The target was single-strand binding protein/primosomal replication protein n from Dethiosulfovibrionaceae.

Target sequence: MERLVNDIYLSGVLHFVKGDTRGENRLGSYFEFSLKREYRDMDGSDRVDYLRMRAFDPEIIRWLEAQEENTPIWVAGELRSSLGSGRIYVLVKKVQVLNQL

Starting antibody Fv, numbered sequentially along each chain: VH: QVQLQQSGTELKKPGASVKISCKATGYTVTDFDIEWIKQRPGHGLEWIGEIDPDEGKLNYNENFKGKATFTANTSSNTVYMQLSSLTSEDSAVYYCARFGEEGSLDYWGQGTLVTVSA VL: DIVMTQSQKFMSTSVGDRVSVTCKASQNIKKRLAWYQEKPGQSPKTLIYSASSRVSGVPDRFTGSASGTDFTLTITNVQSEDLAEYFCQQVYTGSLTFGGGTKLEIK

The predicted pose of the binder on its target:
């Protein structure tokens, strides 16, 4: 069987909505944060997106907890929906500082 | 457009319970956490705790464990706080507030006055 | 719990002056701090999030700053409508505790 494609690549800045952002679902314990993206929209207005992110890998969580607000980052992962509301989030598979390139 | 509408003033006797409602309009209540705050004259603002209506996560200030209980009815877009075993120390204005994407309480209810007297 | 201390309970100032409201955290909160303004008879509203970021629509005479665990809300060119109580709140971890508040009076 062919696998379904679900690959997301995003850049932006790290935004901590709340400091205590840990939770649990059937996949395990996670750390939730936002990828904040500021841009000029198609109508010429300035916009800010807050993209919901969840990390379940303990190594990634430890790395995220060491970072400061507004750190520029790259994220690779998958789109997922929450069990309760069906809201979309990115399951983070890889993260790094944007400026390391 | 976003509003949090709280239930009205409550006059209670010691030992009773009270249930305060907080109805969200202008957004879907499961999109944001709701925080509960107590304000007594001369005591400032005191954080009671929070509910995540999406995942069902509850977080209580230790001082309010056993005193406050949070619930949600997502079909009515409403969250609730119940205060049990009321004493005069529970006389206060109680707020519900939404924890916004910016990282602060961006919308507040109008407050609910609870008065406990013999 | 993280204790948020606003050492000045009352402050008095005049229109046009500069005033600074201070808030100290009992531990590092990684700048996850909000400032609120509560005017008489109104619910609180947010002025500053993330220690120094101004909420849209808040006048630029309100400025937040941080040095370690010391946080400051500075109001320049004070106006009569700035009569209010000002609260800090840590939003880092545990109980999301508030400072005790600072009442600003305008002479």
């Amino acid at each position: 069987m062919e696998r379904l494609v679900n690959d997301i690549y995003l850049s932006g800045v790290l935004h901590f909505v709340k400091g205590d952002t840990r939770g649990e679902n059937r996949l395990g314990s996670y750390f939730e944060f936002s990828l904040k993206r500021e841009y000029r929209d198609m109508d010429g207005s300035d916009r800010v997106d807050y993209l919901r992110m969840r990390a379940f890998d303990p190594e990634i969580i430890r790395w995220l907890e060491a970072q400061e607000e507004n750190t520029p980052i790259w994220v690779a992962g998958e789109l997922r929906s929450s069990l309760g509301s069906g809201r979309i989030y990115v399951l983070v598979k890889k993260v790094q500082v944007l400026n390391q390139l | 457009q976003v509003q949090l509408q709280q239930s009205g003033t409550e006059l209670k006797k010691p030992g009773a319970s009270v249930k305060i409602s907080c109805k969200a309009t202008g957004y879907t209540v499961t999109d944001f956490d709701i925080e509960w705050i107590k304000q007594r004259p001369g005591h400032g603002l005191e954080w009671i705790g929070e509910i995540d209506p999406d995942e069902g996560k509850l977080n209580y200030n230790e001082n309010f464990k056993g005193k406050a209980t949070f619930t949600a009815n997502t079909s009515s877009n409403t969250v609730y706080m119940q205060l049990s075993s009321l004493t005069s120390e529970d006389s206060a204005v109680y707020y519900c507030a939404r924890f916004g994407e910016e990282g602060s309480l961006d919308y507040w209810g109008q407050g609910t006055l609870v008065t406990v007297s013999a | 719990d993280i204790v948020m201390t606003q050492s000045q309970k009352f402050m008095s100032t005049s229109v046009g002056d500069r005033v600074s409201v201070t808030c100290k955290a009992s531990q590092n909160i990684k700048k996850r701090l909000a400032w609120y303004q509560e005017k008489p008879g109104q619910s609180p509203k947010t002025l500053i999030y993330s220690a120094s970021s101004r909420v849209s629509g808040v006048p630029d005479r309100f400025t937040g700053s941080a040095s370690g665990t010391d946080f400051t809300l500075t109001i320049t060119n004070v106006q009569s409508e700035d009569l209010a109580e000002y609260f800090c709140q840590q939003v880092y971890t545990g109980s999301l505790t508030f400072g005790g508040g600072t009442k600003l009076e305008i002479k």

All structures and changes in binding were computed, not measured.

The first design carried VH Glu101Pro in CDR-H3, where the glutamate packed against target Tyr50 and hydrogen-bonded to His15 through its backbone. The predicted effect on binding, judged against the starting design, was neutral, and the start remained the incumbent. Proline kept both interactions, suggesting that neither needed the carboxylate.

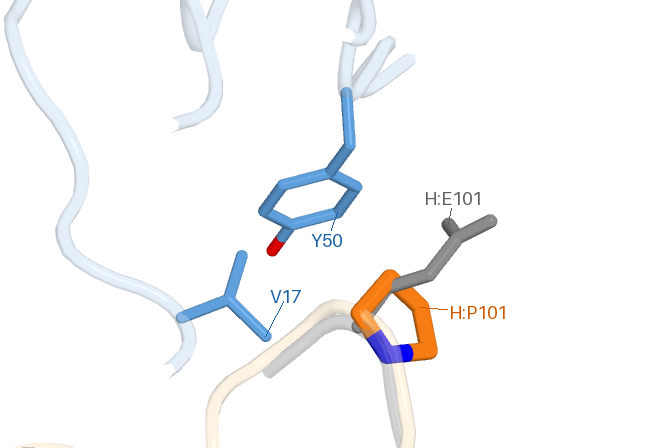
VH Glu101Pro beside target Val17 and Tyr50, with the old side chain in gray, the new one in orange and target residues in blue. These views use one predicted model apiece and draw its polar contacts as dashes; a bond that most other predictions lack is treated as absent in the text.

VH Lys57His replaced a CDR-H2 lysine that hydrogen-bonded to the backbone of target Arg22. Modelling suggested that the mutation did not affect recognition, and it was not retained. The shorter histidine made no stable contact, so the lost bond probably contributed little.

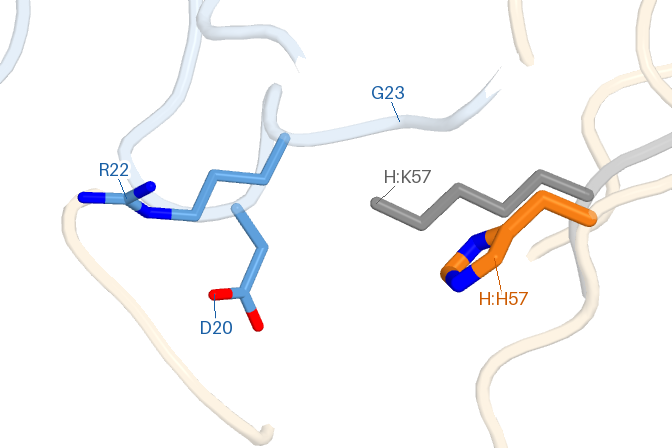
VH Lys57His with target Asp20, Arg22 and Gly23.

The next design combined VH Phe99Ile, VL Lys30Gly and VL Ser95Thr. VH Phe99 had packed against target Val17 and Lys18, VL Lys30 had bonded to the backbone of target Glu65, and VL Ser95 had no regular partner. The variant was predicted to lower affinity and was set aside. No reliable binding mode emerged. A β-branched isoleucine may have fitted poorly against Val17 and Lys18, but its effect was not isolated.

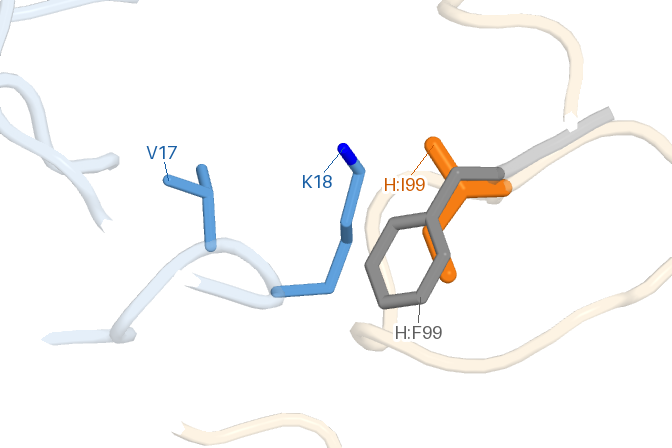
VH Phe99Ile with target Val17 and Lys18.

VL Lys30Gly was then paired with VH Val29Ile, at a position without steady contact, and VH Lys57Asn, at the lysine bonded to target Arg22. Predicted binding paralleled that of the incumbent, which stayed in place. VH Asn57 packed against target Gly23 and hydrogen-bonded to Tyr30 and the Glu24 backbone, while VH Ile29 and VL Gly30 made no lasting contact. VH Asp54 gained salt bridges to target Arg52 and Arg54, and VH Thr30 met target Ser85. Losses may have offset these gains, as the bonds from both lysines and from VL Tyr92 to target Gly19 disappeared.

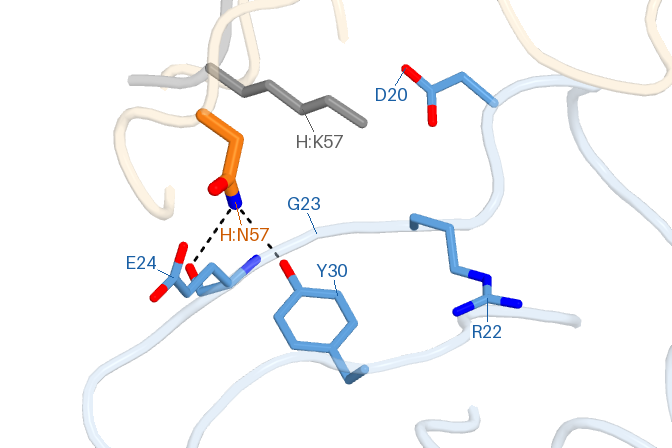
VH Lys57Asn with target Asp20, Arg22, Gly23, Glu24 and Tyr30.

VL Thr93Ser altered a CDR-L3 residue that only grazed target Asp20. In silico, binding appeared unchanged, and the mutation was not kept. Serine lay just as loosely against target Gly19 and Asp20, consistent with a peripheral position where a methyl group mattered little.

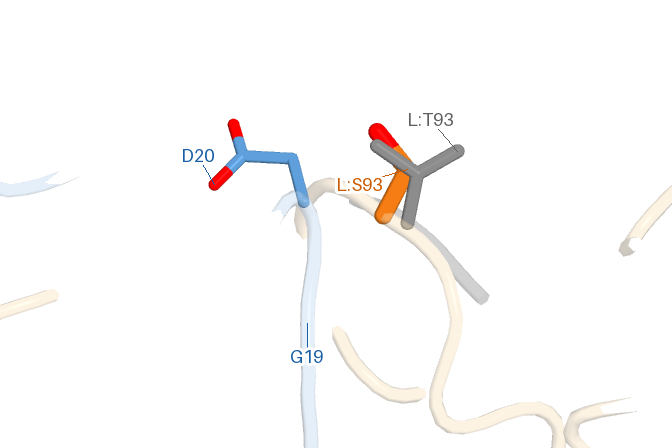
VL Thr93Ser with target Gly19 and Asp20.

VH Asp31Glu, VL Arg32Phe and VL Tyr49Val were introduced together. VH Asp31 had formed a salt bridge and a backbone hydrogen bond with target Arg87. VL Arg32 had rested on target Phe16 and Gly19, and the framework residue VL Tyr49 had brushed target Lys36 and Tyr50. The prediction was, in a word, better, and this design became the incumbent.

VH Glu31 kept the backbone bond and packed against Arg87 without the salt bridge, while VL Val49 made no steady contact. VL Phe32 covered target Lys18 as well as Phe16 and Gly19. Nearby in the heavy chain, VH Thr30 met target Ser85, and VH Asp54 and Glu55 added contacts with target Arg54. Replacing a cation near Lys18 with an aromatic ring plausibly helped, although credit could not be assigned to any one mutation.

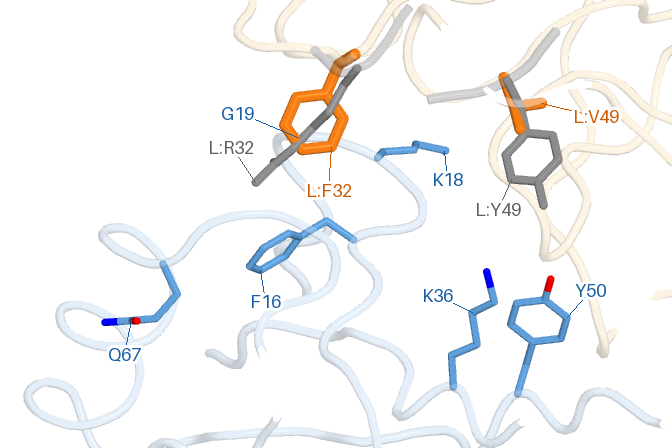
VL Arg32Phe and Tyr49Val with target Phe16, Lys18, Gly19, Lys36 and Tyr50.

VH Glu101Pro was tested again on this background, where the glutamate still contacted target His15 and Tyr50. The predicted effect on binding was an improvement, and the mutation was carried forward. Proline preserved both contacts, and the adjacent VH Glu102 gained a backbone hydrogen bond to His15 and packing against Tyr50. The ring may have steadied CDR-H3 in a favorable shape. Since the same mutation had earlier been neutral, its benefit apparently depended on the rest of the design.

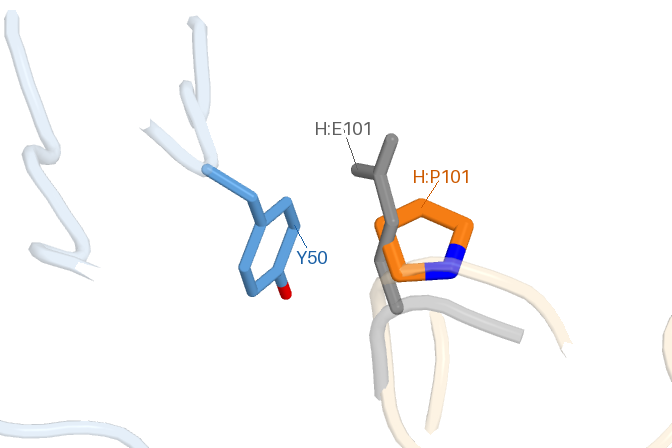
VH Glu101Pro with target Tyr50.

The following design contained VH Glu31Asp, Asp33Trp and Glu102Tyr. The backbone of VH Glu31 had bonded to target Arg52 and Arg87, VH Asp33 had formed a salt bridge with target Lys18, and VH Glu102 had engaged target His15 and Tyr50. Modelling suggested that the combination severely hindered recognition, and it was discarded. The complex could not be placed with confidence. Aspartate at VH 31 had been accommodated in the starting design, so the two bulky aromatics were likelier causes, particularly the tryptophan that removed a charge partner of Lys18.

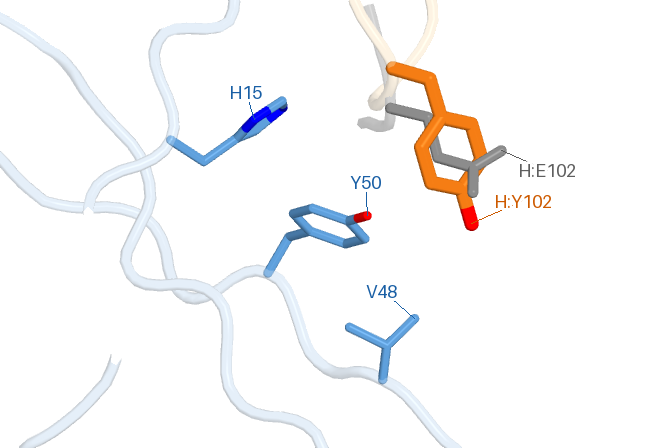
VH Glu102Tyr with target His15, Val48 and Tyr50.

VH Gly100Pro and Pro101Ala shifted the proline one place along CDR-H3. The glycine had lightly touched target Val17, and the proline had contacted target His15 and Tyr50. The variant was classed as strongly affinity-lowering in the prediction and was rejected. It yielded no dependable bound structure. Glycine permits backbone angles that proline forbids, so the loop may have lost the shape needed to reach His15, though the alanine could also have contributed.

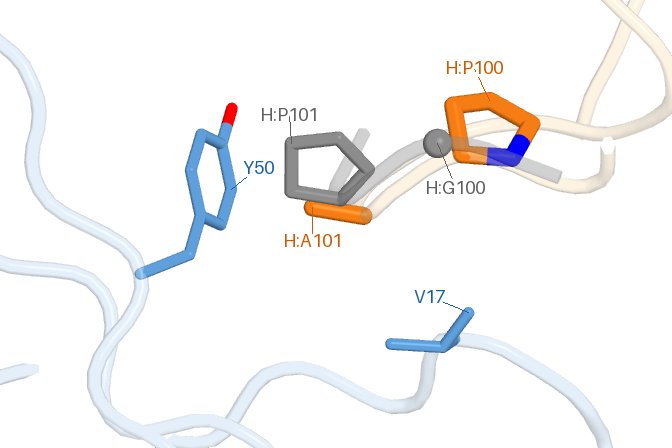
VH Gly100Pro and Pro101Ala with target Val17 and Tyr50.

VH Phe99Tyr and VL Val91Ile enlarged two CDR3 residues. The phenylalanine had packed on target Val17 and Lys18, and the valine had shared a backbone-to-backbone hydrogen bond with target Gly19. Predicted binding fell short of the incumbent's, and neither mutation was kept. Both residues preserved their contacts, and VH Tyr99 added a hydrogen bond to the Val17 backbone. The contacts therefore did not explain the decline, although crowding or the cost of burying a hydroxyl was possible.

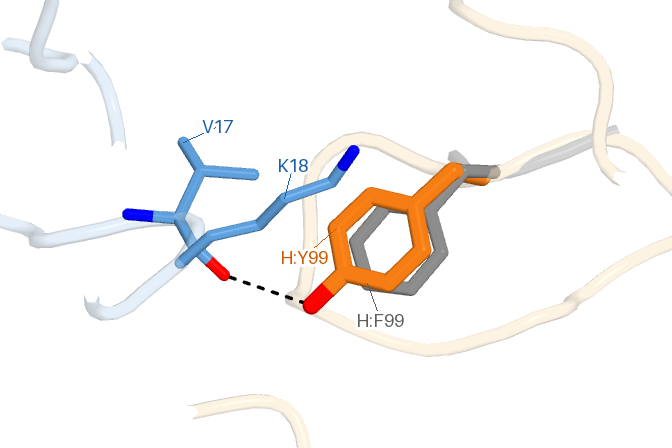
VH Phe99Tyr with target Val17 and Lys18.

Another design joined VH Asp52Leu, VH Gly103Trp and VL Tyr92Thr. VH Asp52 had lain at the edge of target Tyr30, and VH Gly103 had skimmed target His15 and Val17. VL Tyr92 had packed on target Gly19 and made backbone hydrogen bonds with Gly19 and Asp20. The in silico result was a large downgrade, leaving the incumbent unchanged. No convincing complex was obtained. Tryptophan may have lacked room in the glycine's place, but the other mutations could not be excluded.

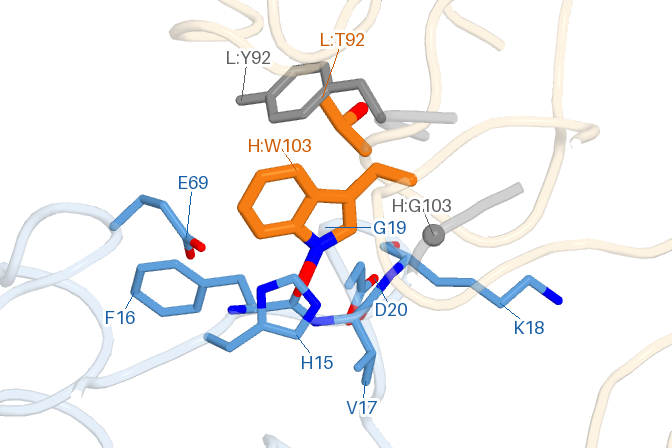
VH Gly103Trp and VL Tyr92Thr with target His15, Phe16, Val17, Lys18, Gly19 and Asp20.

VH Glu31Lys reversed the charge of the CDR-H1 residue whose backbone bonded to target Arg52 and Arg87. The predicted outcome was much worse, and glutamate was retained. Lysine kept the same backbone bonds, which pointed to the side chain. A positive charge beside these arginines was probably repelled, whereas aspartate and glutamate had both been accommodated.

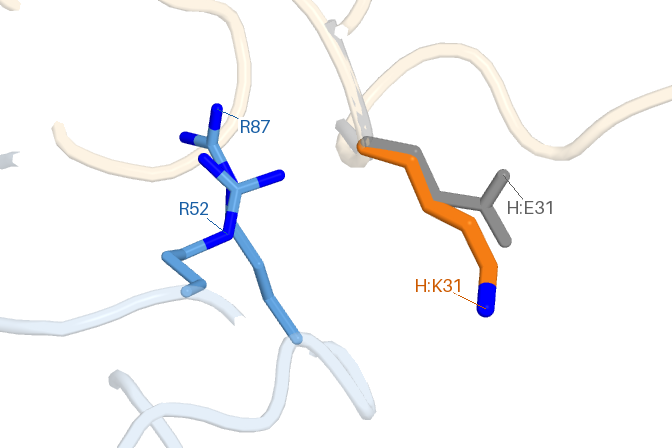
VH Glu31Lys with target Arg52 and Arg87.

VH Gly103Thr added a small branched side chain where glycine had only skimmed target His15 and Val17. The computed effect on binding was a reduction, and the mutation was dropped. Threonine hydrogen-bonded to target His15 and the backbones of Phe16 and Val17, and packed on Val17, while VH Glu31 gained packing on target Arg87. However, VH Glu102 lost its bond to His15, VH Glu55 its packing on target Arg54, and VL Leu96 its packing on target Lys18. The side chain seemed to gain local contacts by disturbing the wider fit.

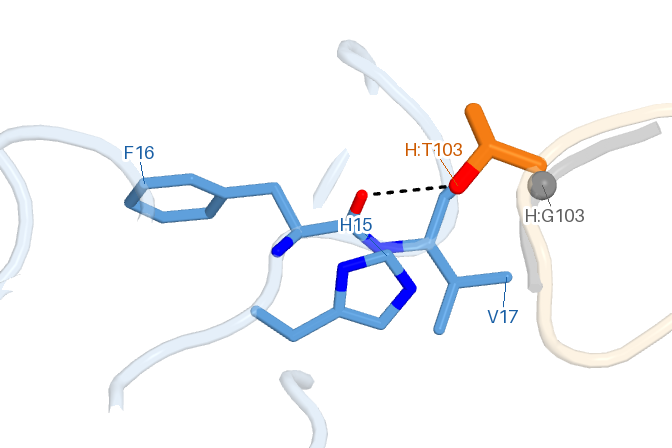
VH Gly103Thr with target His15, Phe16 and Val17.

VH Phe99Leu, at the residue packed against target Val17 and Lys18, was combined with VL Gly94Lys, at a CDR-L3 position with no stable contact. Modelling suggested that the pair enhanced recognition, and the design became the incumbent. VH Leu99 kept the hydrophobic packing, VL Lys94 reached target Asp20, and VL Val91 took up packing on Lys18.

There were apparent costs: VH Glu35 lost its salt bridge to Lys18, VL Leu96 its packing on that residue, and VL Tyr92 its bond to target Gly19. The acidic VH Glu50 also came close to Asp20. The new lysine may have eased that repulsion, and leucine may have fitted more comfortably than phenylalanine, but the two effects were not separated.

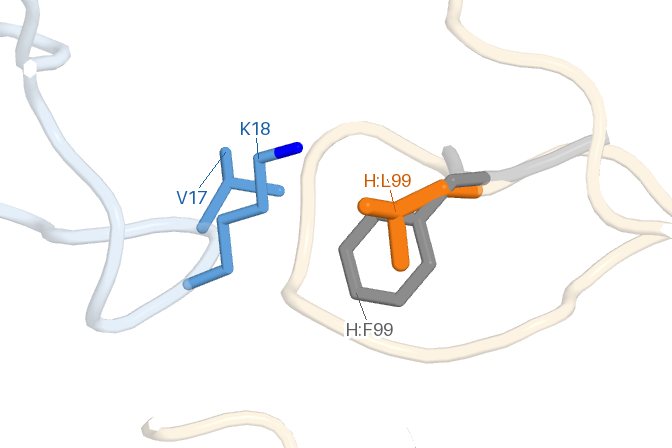
VH Phe99Leu with target Val17 and Lys18.

VH Gly103Tyr placed an aromatic ring at the glycine bordering target His15 and Val17. The variant was predicted to lower affinity sharply and was not adopted. It gave no trustworthy binding mode. Together with the threonine and tryptophan designs, this suggested that the position needed either glycine's small size or its backbone freedom.

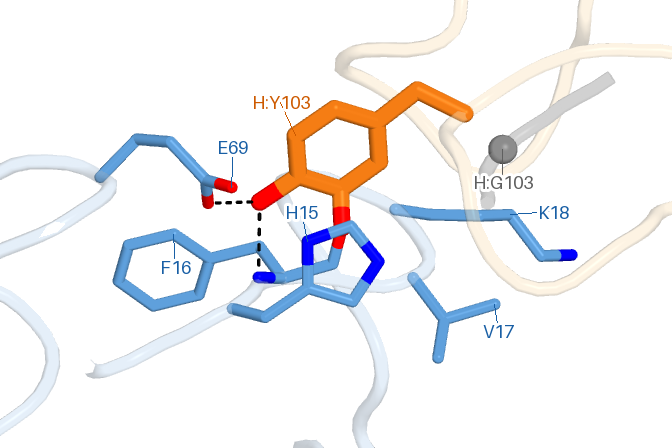
VH Gly103Tyr with target His15, Phe16, Val17, Lys18 and Glu69.

VH Asp33Ile and VL Phe32His changed two neighbors of target Lys18. The aspartate had formed a salt bridge with it, and the phenylalanine had packed against it along with target Phe16 and Gly19. Predicted binding was far below the incumbent's, and the design was rejected. VH Ile33 made no steady contact, and VL His32 touched only Phe16 and Gly19. VL Lys94 and Leu96 picked up contacts with Lys18, but VH Glu55 lost a hydrogen bond to target Ser82 and VH Lys57 a salt bridge to target Asp20. Depriving Lys18 of both a counter-charge and aromatic cover was the likely cause, with the share of each unresolved.

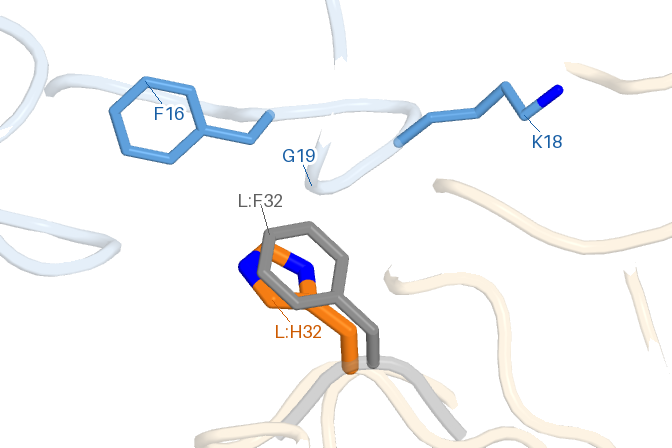
VL Phe32His with target Phe16, Lys18 and Gly19.

The best design overall carried VH Asp31Glu, Phe99Leu and Glu101Pro with VL Arg32Phe, Tyr49Val and Gly94Lys. It was predicted to bind far better than the starting design, and its interface was modelled with confidence.

Final sequence: VH: QVQLQQSGTELKKPGASVKISCKATGYTVTEFDIEWIKQRPGHGLEWIGEIDPDEGKLNYNENFKGKATFTANTSSNTVYMQLSSLTSEDSAVYYCARLGPEGSLDYWGQGTLVTVSA VL: DIVMTQSQKFMSTSVGDRVSVTCKASQNIKKFLAWYQEKPGQSPKTLIVSASSRVSGVPDRFTGSASGTDFTLTITNVQSEDLAEYFCQQVYTKSLTFGGGTKLEIK

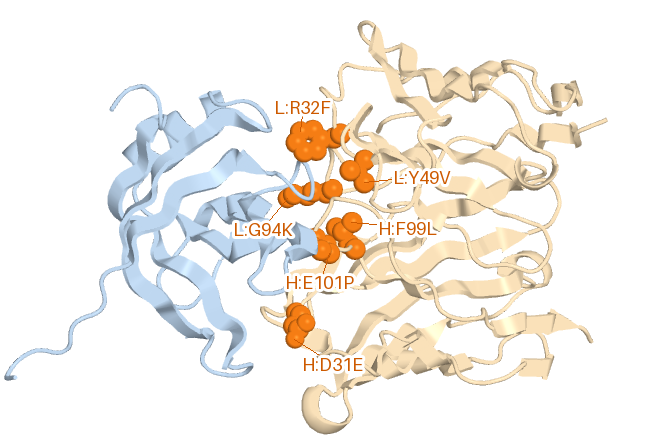
The final complex, with the target in pale blue, the binder in pale orange and side chains that differ from the start as orange spheres.

Overall, the predictions favored a binder that enclosed the target segment from His15 to Asp20. Target Lys18 was best served by acids at VH 33 and 50 and by nonpolar packing from VH Leu99, VL Phe32 and VL Val91. The backbones of VL 91 and 92 bonded to target Gly19 and Asp20, and lysines at VH 57 and VL 94 complemented the Asp20 charge. In CDR-H3, VH Pro101 and Glu102, flanked by glycines at 100 and 103, presented backbone to target His15 and packed against Tyr50. A second patch, comprising target Arg52, Arg54, Ser82, Ser85 and Arg87, favored acidic side chains, chiefly VH Asp54 and Glu55.

The clearest features to avoid were a positive charge at VH 31 and added bulk at VH 103. Designs that replaced VH Asp33 with a hydrophobic residue or moved the proline to VH 100 also fared poorly, although always with other mutations present. Extra hydrogen bonds did not in themselves improve predicted binding, and charge complementarity and an undisturbed CDR-H3 appeared to matter more.